User: What surface of the target does this nanobody cover? The target is a DUF5678 domain-containing protein from Cytophagia.

Target sequence: MINNSSHNWINNNKQRLRYYKRKYIAYTLEDGIIAYNDELQDLPIEAKKIKEHFVVHYVNPLMFKTRILPIHFKTVKTHD

Starting nanobody: EVQLLESGGGLVQPGGSLRLSCAASGRTSLNGEMAWFRQAPGKERELVSEILPSGSTLYADSVKGRFTISRDNSKNTLYLQMNSLKPEDTAVYYCNALILSRFRSGWYWGQGTLVTVSS

This is the structural model for those sequences.
């Protein structure tokens, strides 16, 4: 079952993901990256050989550019 | 406690070959993400190659066609075959593995093995 923890996994693994720019990855919270492919179509077939359930993510190079965080909020906000 | 133990480094002439090995201590299985990193003097540690549970491999552009990562499940050992070595391959090579354990899940690093390529 996929939840907000999957979003946190991407952020916590950015250093590793730099090596997978412009690729699709399959990962699980427990096993990390289990497969990758340049094309989306074949990736689930390969990943299912390893795990029944996984998350597919496209590693957009823009996620690695320096950016200014959003403007201060007056209410408490939790990022995923 | 899990330890990763590299071996196979040494001094070799340009154009030569070496095979690095990495084994885990105890009964730990090396079946997750596994990688070789290297660090040359004065440089940041960089990924050389990674092998995923699916068997898919990834290589740094600088080593494609020359280096081959592999895993032998029967020996619980990760290998890096390095062919056509160049002076710029001189570095300490580190084994890096994601080990999934009930008690100590996480990424583990070996101590490193020195590879020197010198004419």
């Amino acid at each position: 079952m996929i939840n907000n923890s999957s979003h946190n996994w991407i952020n916590n693994n950015k250093q590793r993901l730099r090596y997978y720019k412009r690729k699709y990855i399959a990962y699980t919270l427990e096993d990390g990256i289990i497969a990758y492919n340049d094309e989306l179509q074949d990736l689930p077939i390969e990943a299912k050989k390893i795990k029944e359930h996984f998350v597919v993510h496209y590693v957009n190079p823009l996620m690695f550019k320096t950016r200014i965080l959003p403007i201060h909020f007056k209410t408490v906000k939790t990022h995923d | 406690e899990v330890q990763l133990l590299e071996s196979g480094g040494g001094l070799v002439q340009p154009g030569g070959s070496l095979r690095l090995s990495c084994a885990a201590s105890g009964r730990t299985s090396l079946n997750g993400e596994m990688a070789w990193f290297r660090q040359a003097p004065g440089k940041e540690r960089e990924l050389v190659s990674e092998i995923l549970p699916s068997g898919s491999t990834l290589y740094a552009d600088s080593v494609k066609g020359r280096f081959t990562i592999s895993r032998d499940n029967s020996k619980n050992t990760l290998y890096l075959q390095m062919n056509s070595l160049k002076p710029e391959d001189t570095a300490v090579y580190y084994c890096n593995a994601l080990i999934l354990s009930r008690f100590r899940s996480g990424w583990y690093w070996g101590q490193g093995t020195l590879v020197t390529v010198s004419s």

Reply: It covers a helical patch bearing the target's R16, Y19 and Y20, and a strand running from D31 to Y36. Numbering is sequential along each chain, with no antibody scheme. All structures and binding effects here are computed predictions, not measurements.

User: Each step mutates the binder and is compared with the incumbent, the best design so far. True or false: with E33D/L52F/S54Y, predicted binding falls below the starting design's.

Reply: True. Binder E33, in CDR1, forms a salt bridge with target R16. In CDR2, L52 lies along target I33 through Y36, and S54 hydrogen-bonds to target I34. The variant has no reliable placement, and the three mutations cannot be judged separately.

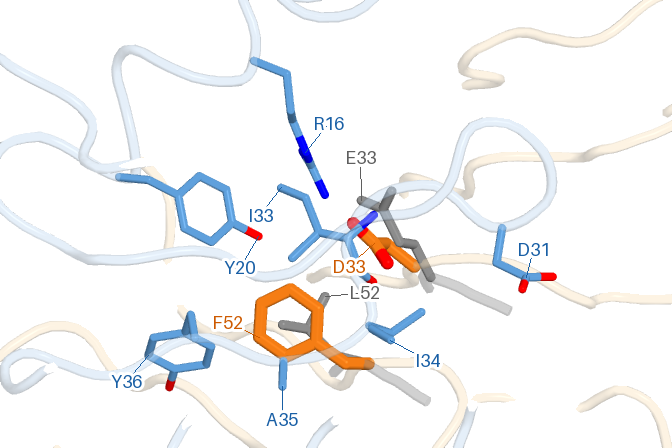
L52F and E33D near target R16 and I33 to Y36, with old side chains gray, new ones orange and target residues blue. Dashes in these pictures mark polar contacts in a single prediction; a bond that most other predictions lack is treated as absent in the text.

User: What's the binding verdict on E50R?

Reply: Unfavorable: weaker predicted binding. Binder E50, in CDR2, pairs with target R16 and hydrogen-bonds to Y20. Arginine probably turns that attraction into repulsion, and the docking becomes uncertain.

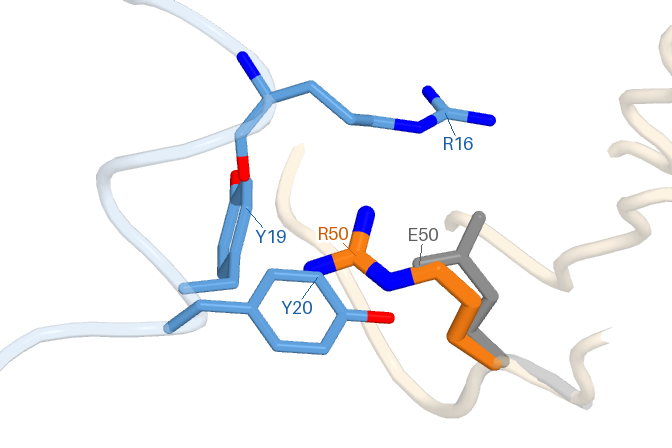
E50R overlaid on the earlier pose, beside target R16, Y19 and Y20.

User: Is the L100T version a better binder than the incumbent?

Reply: Yes, it is predicted to be far better, and becomes the incumbent. The CDR3 leucine rests against target D31, whereas threonine only grazes E30 and D31. A small polar residue may suit this acidic spot better than a greasy one, though such light contact hardly explains the size of the gain.

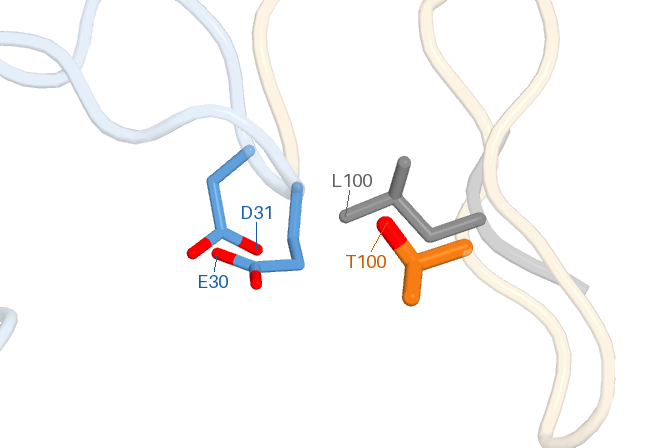
L100T beside target E30 and D31.

User: True or false: L52P/L58I weakens predicted binding.

Reply: True, greatly. These CDR2 leucines cover the target's strand and its Y19, Y20, K23 and Y36. With both replaced, no dependable pose emerges. Proline may distort the loop and isoleucine may fit differently, but neither is tested alone.

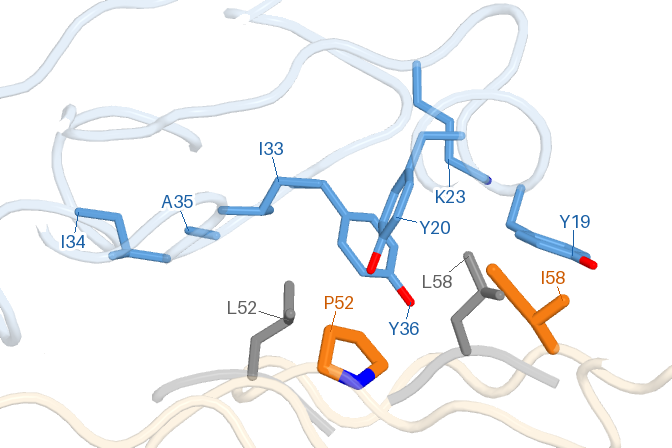
L52P and L58I with target Y19, Y20, K23 and I33 to Y36.

User: What's the verdict on S54D?

Reply: Strongly unfavorable: much weaker predicted binding. Binder S54 hydrogen-bonds to the backbone of target I34, through both its own backbone and its side chain, and sits against A35. Aspartate leaves the pose unresolved, perhaps because this snug site cannot take a larger, charged group.

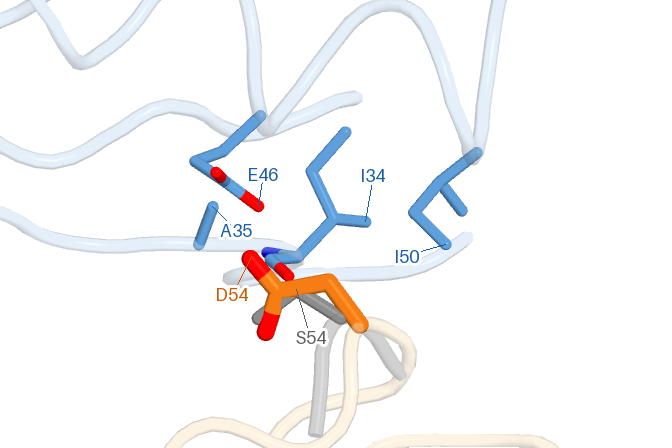
S54D overlaid on the earlier pose, near target I34, A35, E46 and I50.

User: Does N31T/F103G make a better binder?

Reply: Yes, the prediction improves, and both mutations carry forward. Neither binder position, 31 in CDR1 or 103 in CDR3, keeps steady contact with the target before or after, so the contacts do not explain the gain.

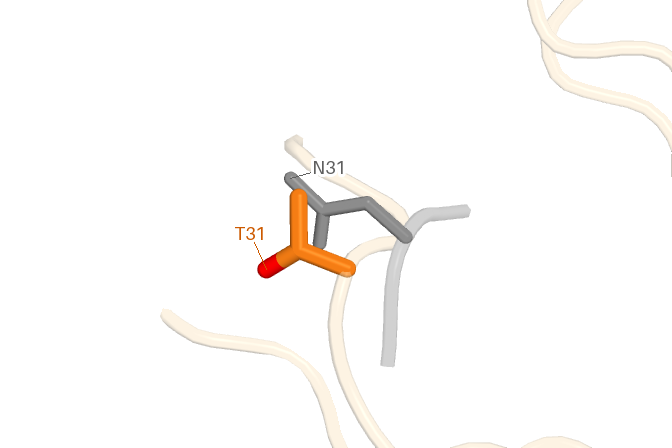
N31T, with no target residue close enough to draw.

User: True or false: with S54P, the binder is expected to bind less well.

Reply: True, far less well, and its position on the target is unclear. Proline has neither serine's hydroxyl nor a backbone NH, so it probably cannot reproduce the hydrogen bonding to target I34.

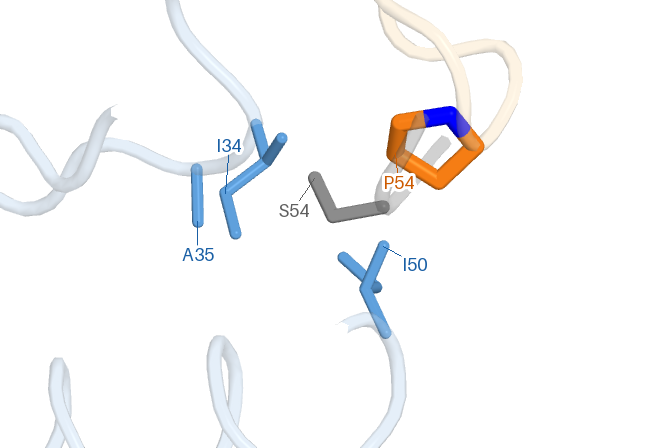
S54P near target I34, A35 and I50.

User: How does T57Y come out?

Reply: Unfavorably, with weaker predicted binding. This CDR2 position hydrogen-bonds to target Y36 through its backbone, as either threonine or tyrosine. The ring adds no contact, and the reason for the decline is not apparent.

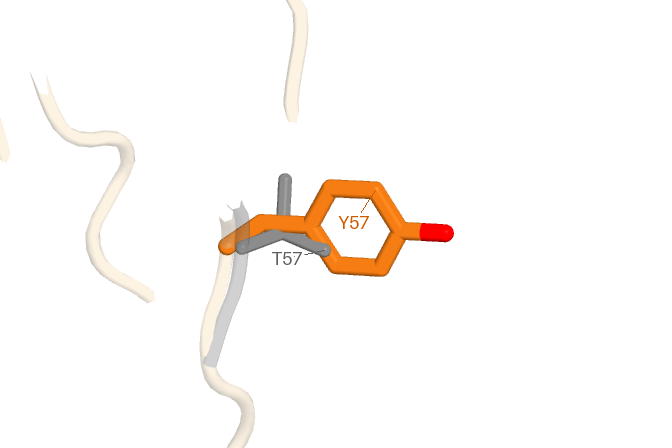
T57Y, with no target residue near enough to show.

User: Is the E33K version a better binder?

Reply: No, it is predicted to be much poorer. Besides pairing with target R16, binder E33 nestles against G32 and I33 and hydrogen-bonds to the latter's backbone. Lysine gives no trustworthy pose, plausibly because it brings positive charge close to R16.

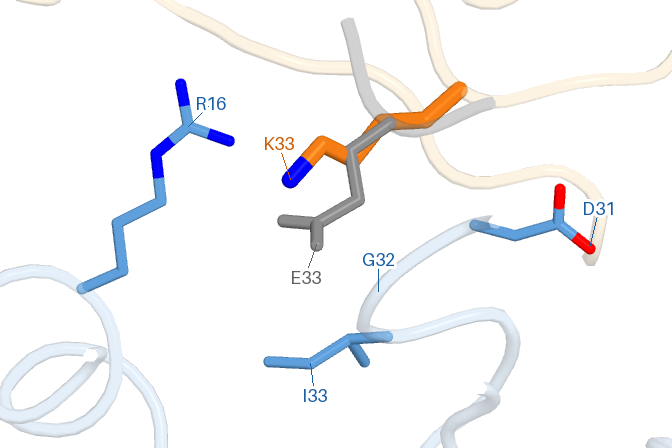
E33K with target R16, D31, G32 and I33.

User: True or false: S56W lowers predicted affinity.

Reply: True, sharply. The CDR2 serine rests on target Y36. Tryptophan keeps that contact and also reaches E46, but its bulk may crowd the loop against the strand. Touching more of the target need not mean fitting it better.

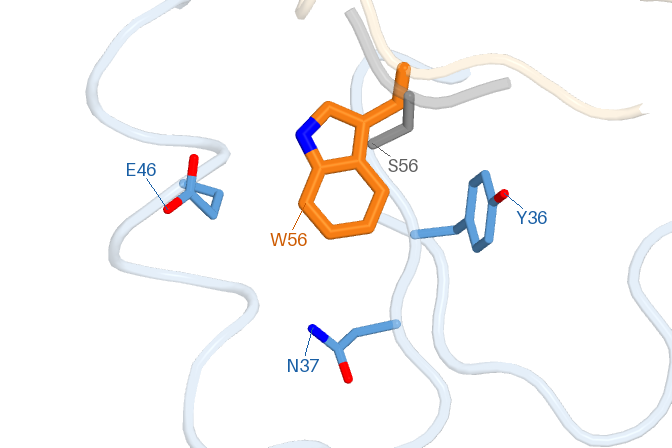
S56W near target Y36, N37 and E46.

User: What's the verdict on E33T/S54I/S56I?

Reply: Much weaker predicted binding. Binder T33 hydrogen-bonds to the backbone of target D31 and I33 but has no salt bridge to R16. Binder I54 trades the bonds to target I34 for contact with I50, while I56 stays on Y36. In CDR3, W107 gains a hydrogen bond to target N13 and S105 loses one to E30. Losing the strand pairing may matter, but no single mutation can be blamed.

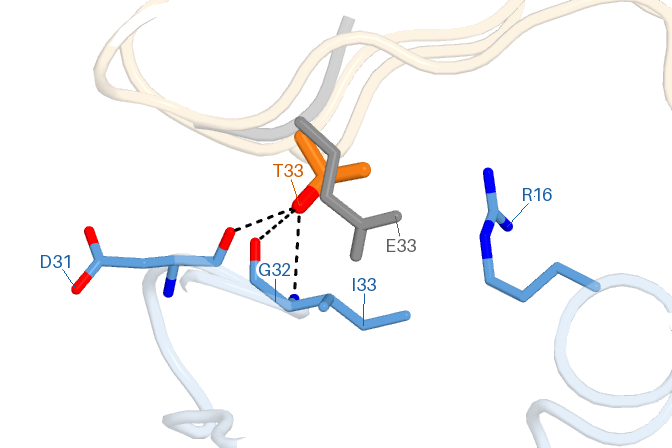
E33T beside target R16, D31, G32 and I33.

User: Does L58Y improve on the incumbent?

Reply: No, the modelled binding is far weaker. Binder L58 touches both target Y19 and Y20, while tyrosine retains only Y19. A rigid ring seems a poor match for the space leucine fills.

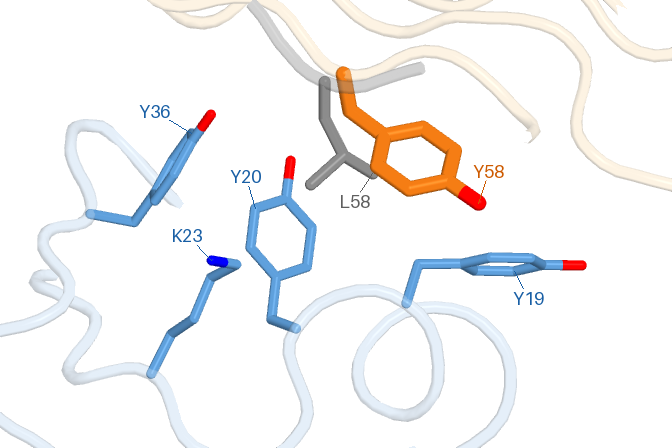
L58Y among target Y19, Y20, K23 and Y36.

User: True or false: with E33Q, predicted binding falls below the incumbent's.

Reply: False; it is predicted to bind better, and Q33 is kept. The salt bridge to target R16 goes, but glutamine preserves the packing on G32 and I33 and the hydrogen bond to I33's backbone. Framework F37 also gains contact with target Y19. Shape and hydrogen bonding seem to count for more than negative charge here, and a neutral amide may be easier to bury near target D31.

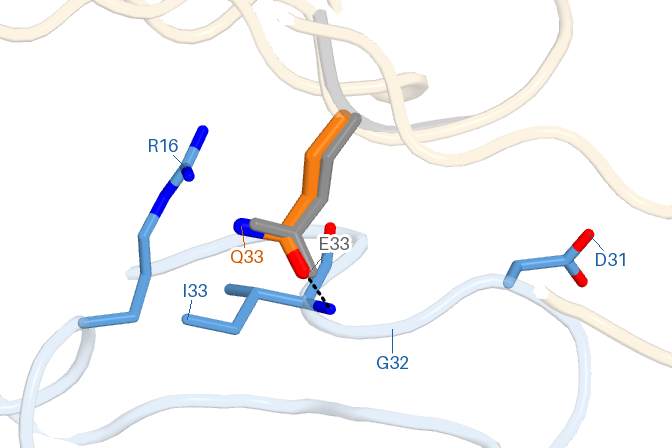
E33Q with target R16, D31, G32 and I33.

User: What's the binding verdict on T57Y/L98P?

Reply: Very unfavorable in the prediction. Binder Y57 loses its backbone bond and only brushes target Y36, while P98 in CDR3 touches D31 as leucine does. Binder W107 gains contact with target D31 and G32, but F37 leaves Y19, L58 leaves Y36, and S105 loses its bond to E30. T57Y already hurts alone, so proline's share is uncertain.

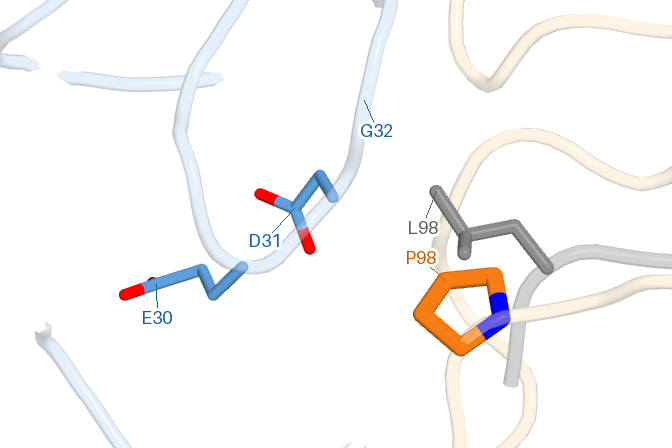
L98P near target E30, D31 and G32.

User: Is the R102D version a better binder?

Reply: No, they are predicted to be on par, so the incumbent stays. Neither residue at this CDR3 position engages the target consistently, which may be why reversing the charge matters so little.

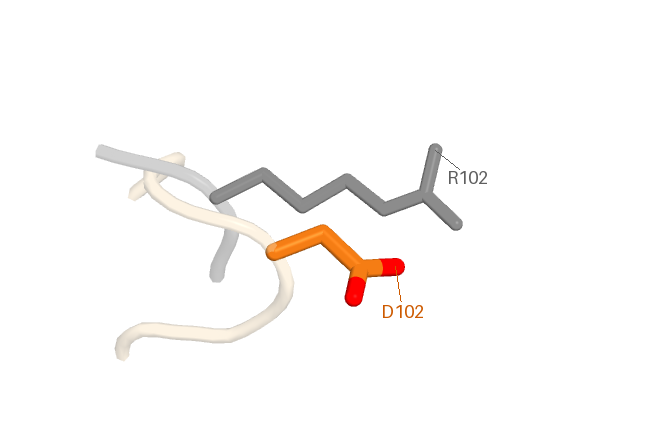
R102D, with no target residue within drawing range.

User: True or false: S56A/S105P/G106I weakens predicted binding.

Reply: False; it strengthens it, and all three carry forward. Binder A56 stays on target Y36. In CDR3, P105 packs against target E30 in place of serine's hydrogen bond to that backbone, and position 106 still has no lasting contact. Alanine may suit the aromatic ring, and the other two may stiffen CDR3, but the credit belongs to the set.

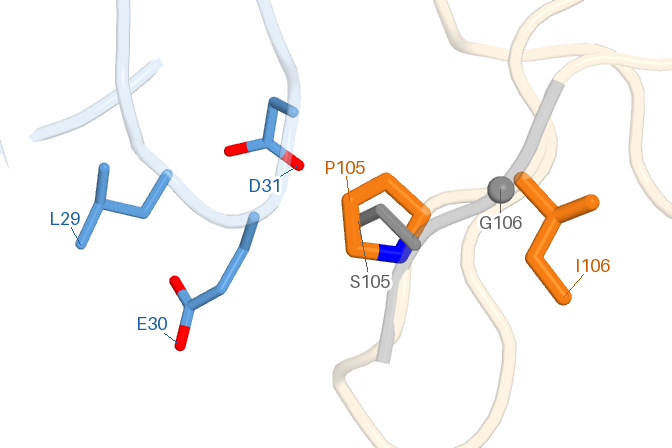
S105P and G106I near target L29, E30 and D31.

User: What's the verdict on L58M?

Reply: Unfavorable: weaker predicted binding. Methionine keeps leucine's contacts with target Y19, Y20 and Y36 and adds K23, while binder E50 now also packs against R16. No lost contact accounts for the drop. As with tyrosine, the shape may simply fit less well than leucine's.

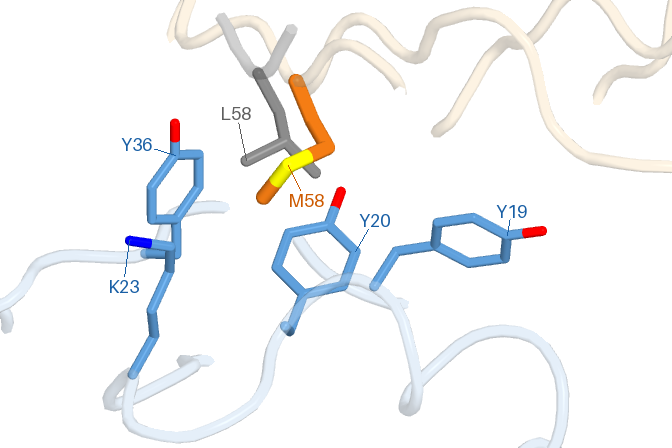
L58M among target Y19, Y20, K23 and Y36.

User: Does L52S make a better binder?

Reply: No, a far poorer one by prediction. Leucine spans target I33 through Y36, whereas serine touches only I34, hydrogen-bonding to its backbone. Binder S54 loses its backbone pairing with I34 and its contact with A35, and T100 loses a hydrogen bond to target E30. New contacts from binder Q33, S54 and P105, to target D31, I50 and L29 respectively, do not compensate. Leucine's nonpolar bulk probably holds CDR2 in register.

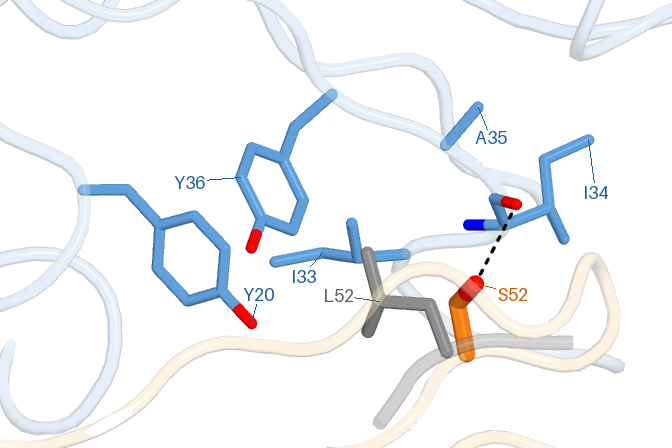
L52S with target Y20 and I33 to Y36.

User: True or false: L98A lowers predicted affinity.

Reply: False; it is expected to bind about as well, and the incumbent is unchanged. Binder L98 only skims target D31 and G32, and alanine makes no steady contact. Framework L47 loses a backbone hydrogen bond to target Y19, with no evident cost.

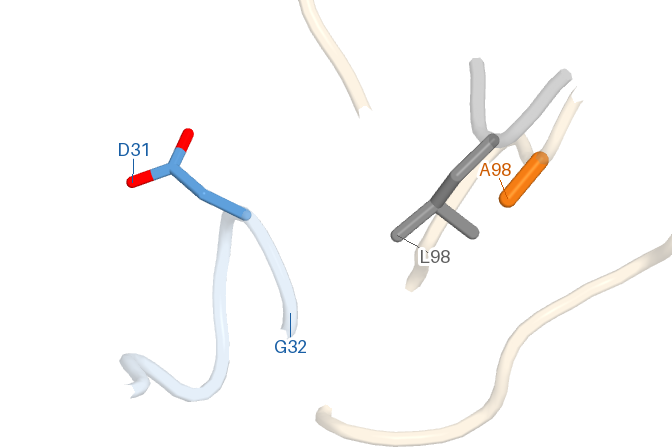
L98A near target D31 and G32.

User: Which design is best overall?

Reply: The one carrying N31T/E33Q/S56A/L100T/F103G/S105P/G106I. It is predicted to bind far better than the starting design, with a confidently modelled interface.

Final nanobody: EVQLLESGGGLVQPGGSLRLSCAASGRTSLTGQMAWFRQAPGKERELVSEILPSGATLYADSVKGRFTISRDNSKNTLYLQMNSLKPEDTAVYYCNALITSRGRPIWYWGQGTLVTVSS

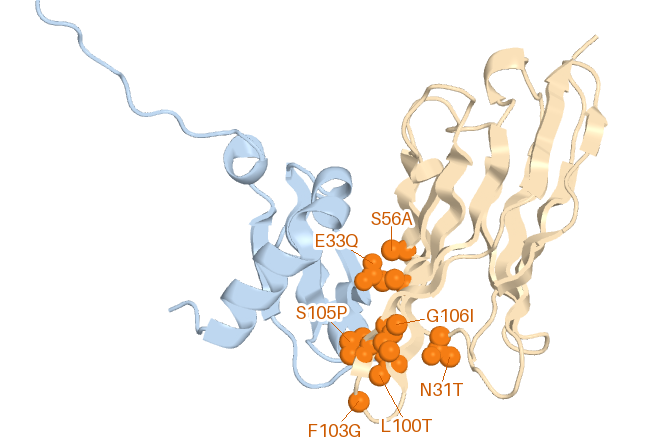
The whole final complex, with the target pale blue, the binder pale orange and side chains that differ from the start as orange spheres.

User: What does this target want from a binder?

Reply: At the helical patch, the predictions favor an acidic binder E50 facing target R16 and Y20. Binder N96 also hydrogen-bonds to R16, while F37, L47 and W107 pack around R16 and Y19, though those four are never varied. Leucine at binder 58 suits the target's Y19, Y20 and Y36 better than tyrosine or methionine.

Along the target's strand, they favor neutral glutamine at binder 33, nonpolar leucine at 52, serine at 54 for hydrogen bonding to I34, a small residue at 56, and threonine at 57. Beside target E30 and D31, they favor small, polar T100, which in the final design hydrogen-bonds to E30's backbone, with P105 packing alongside.

They disfavor positive charge at binder 33 or 50, shrinking L52 to serine, aspartate or proline at 54, and large aromatic rings at 56, 57 or 58.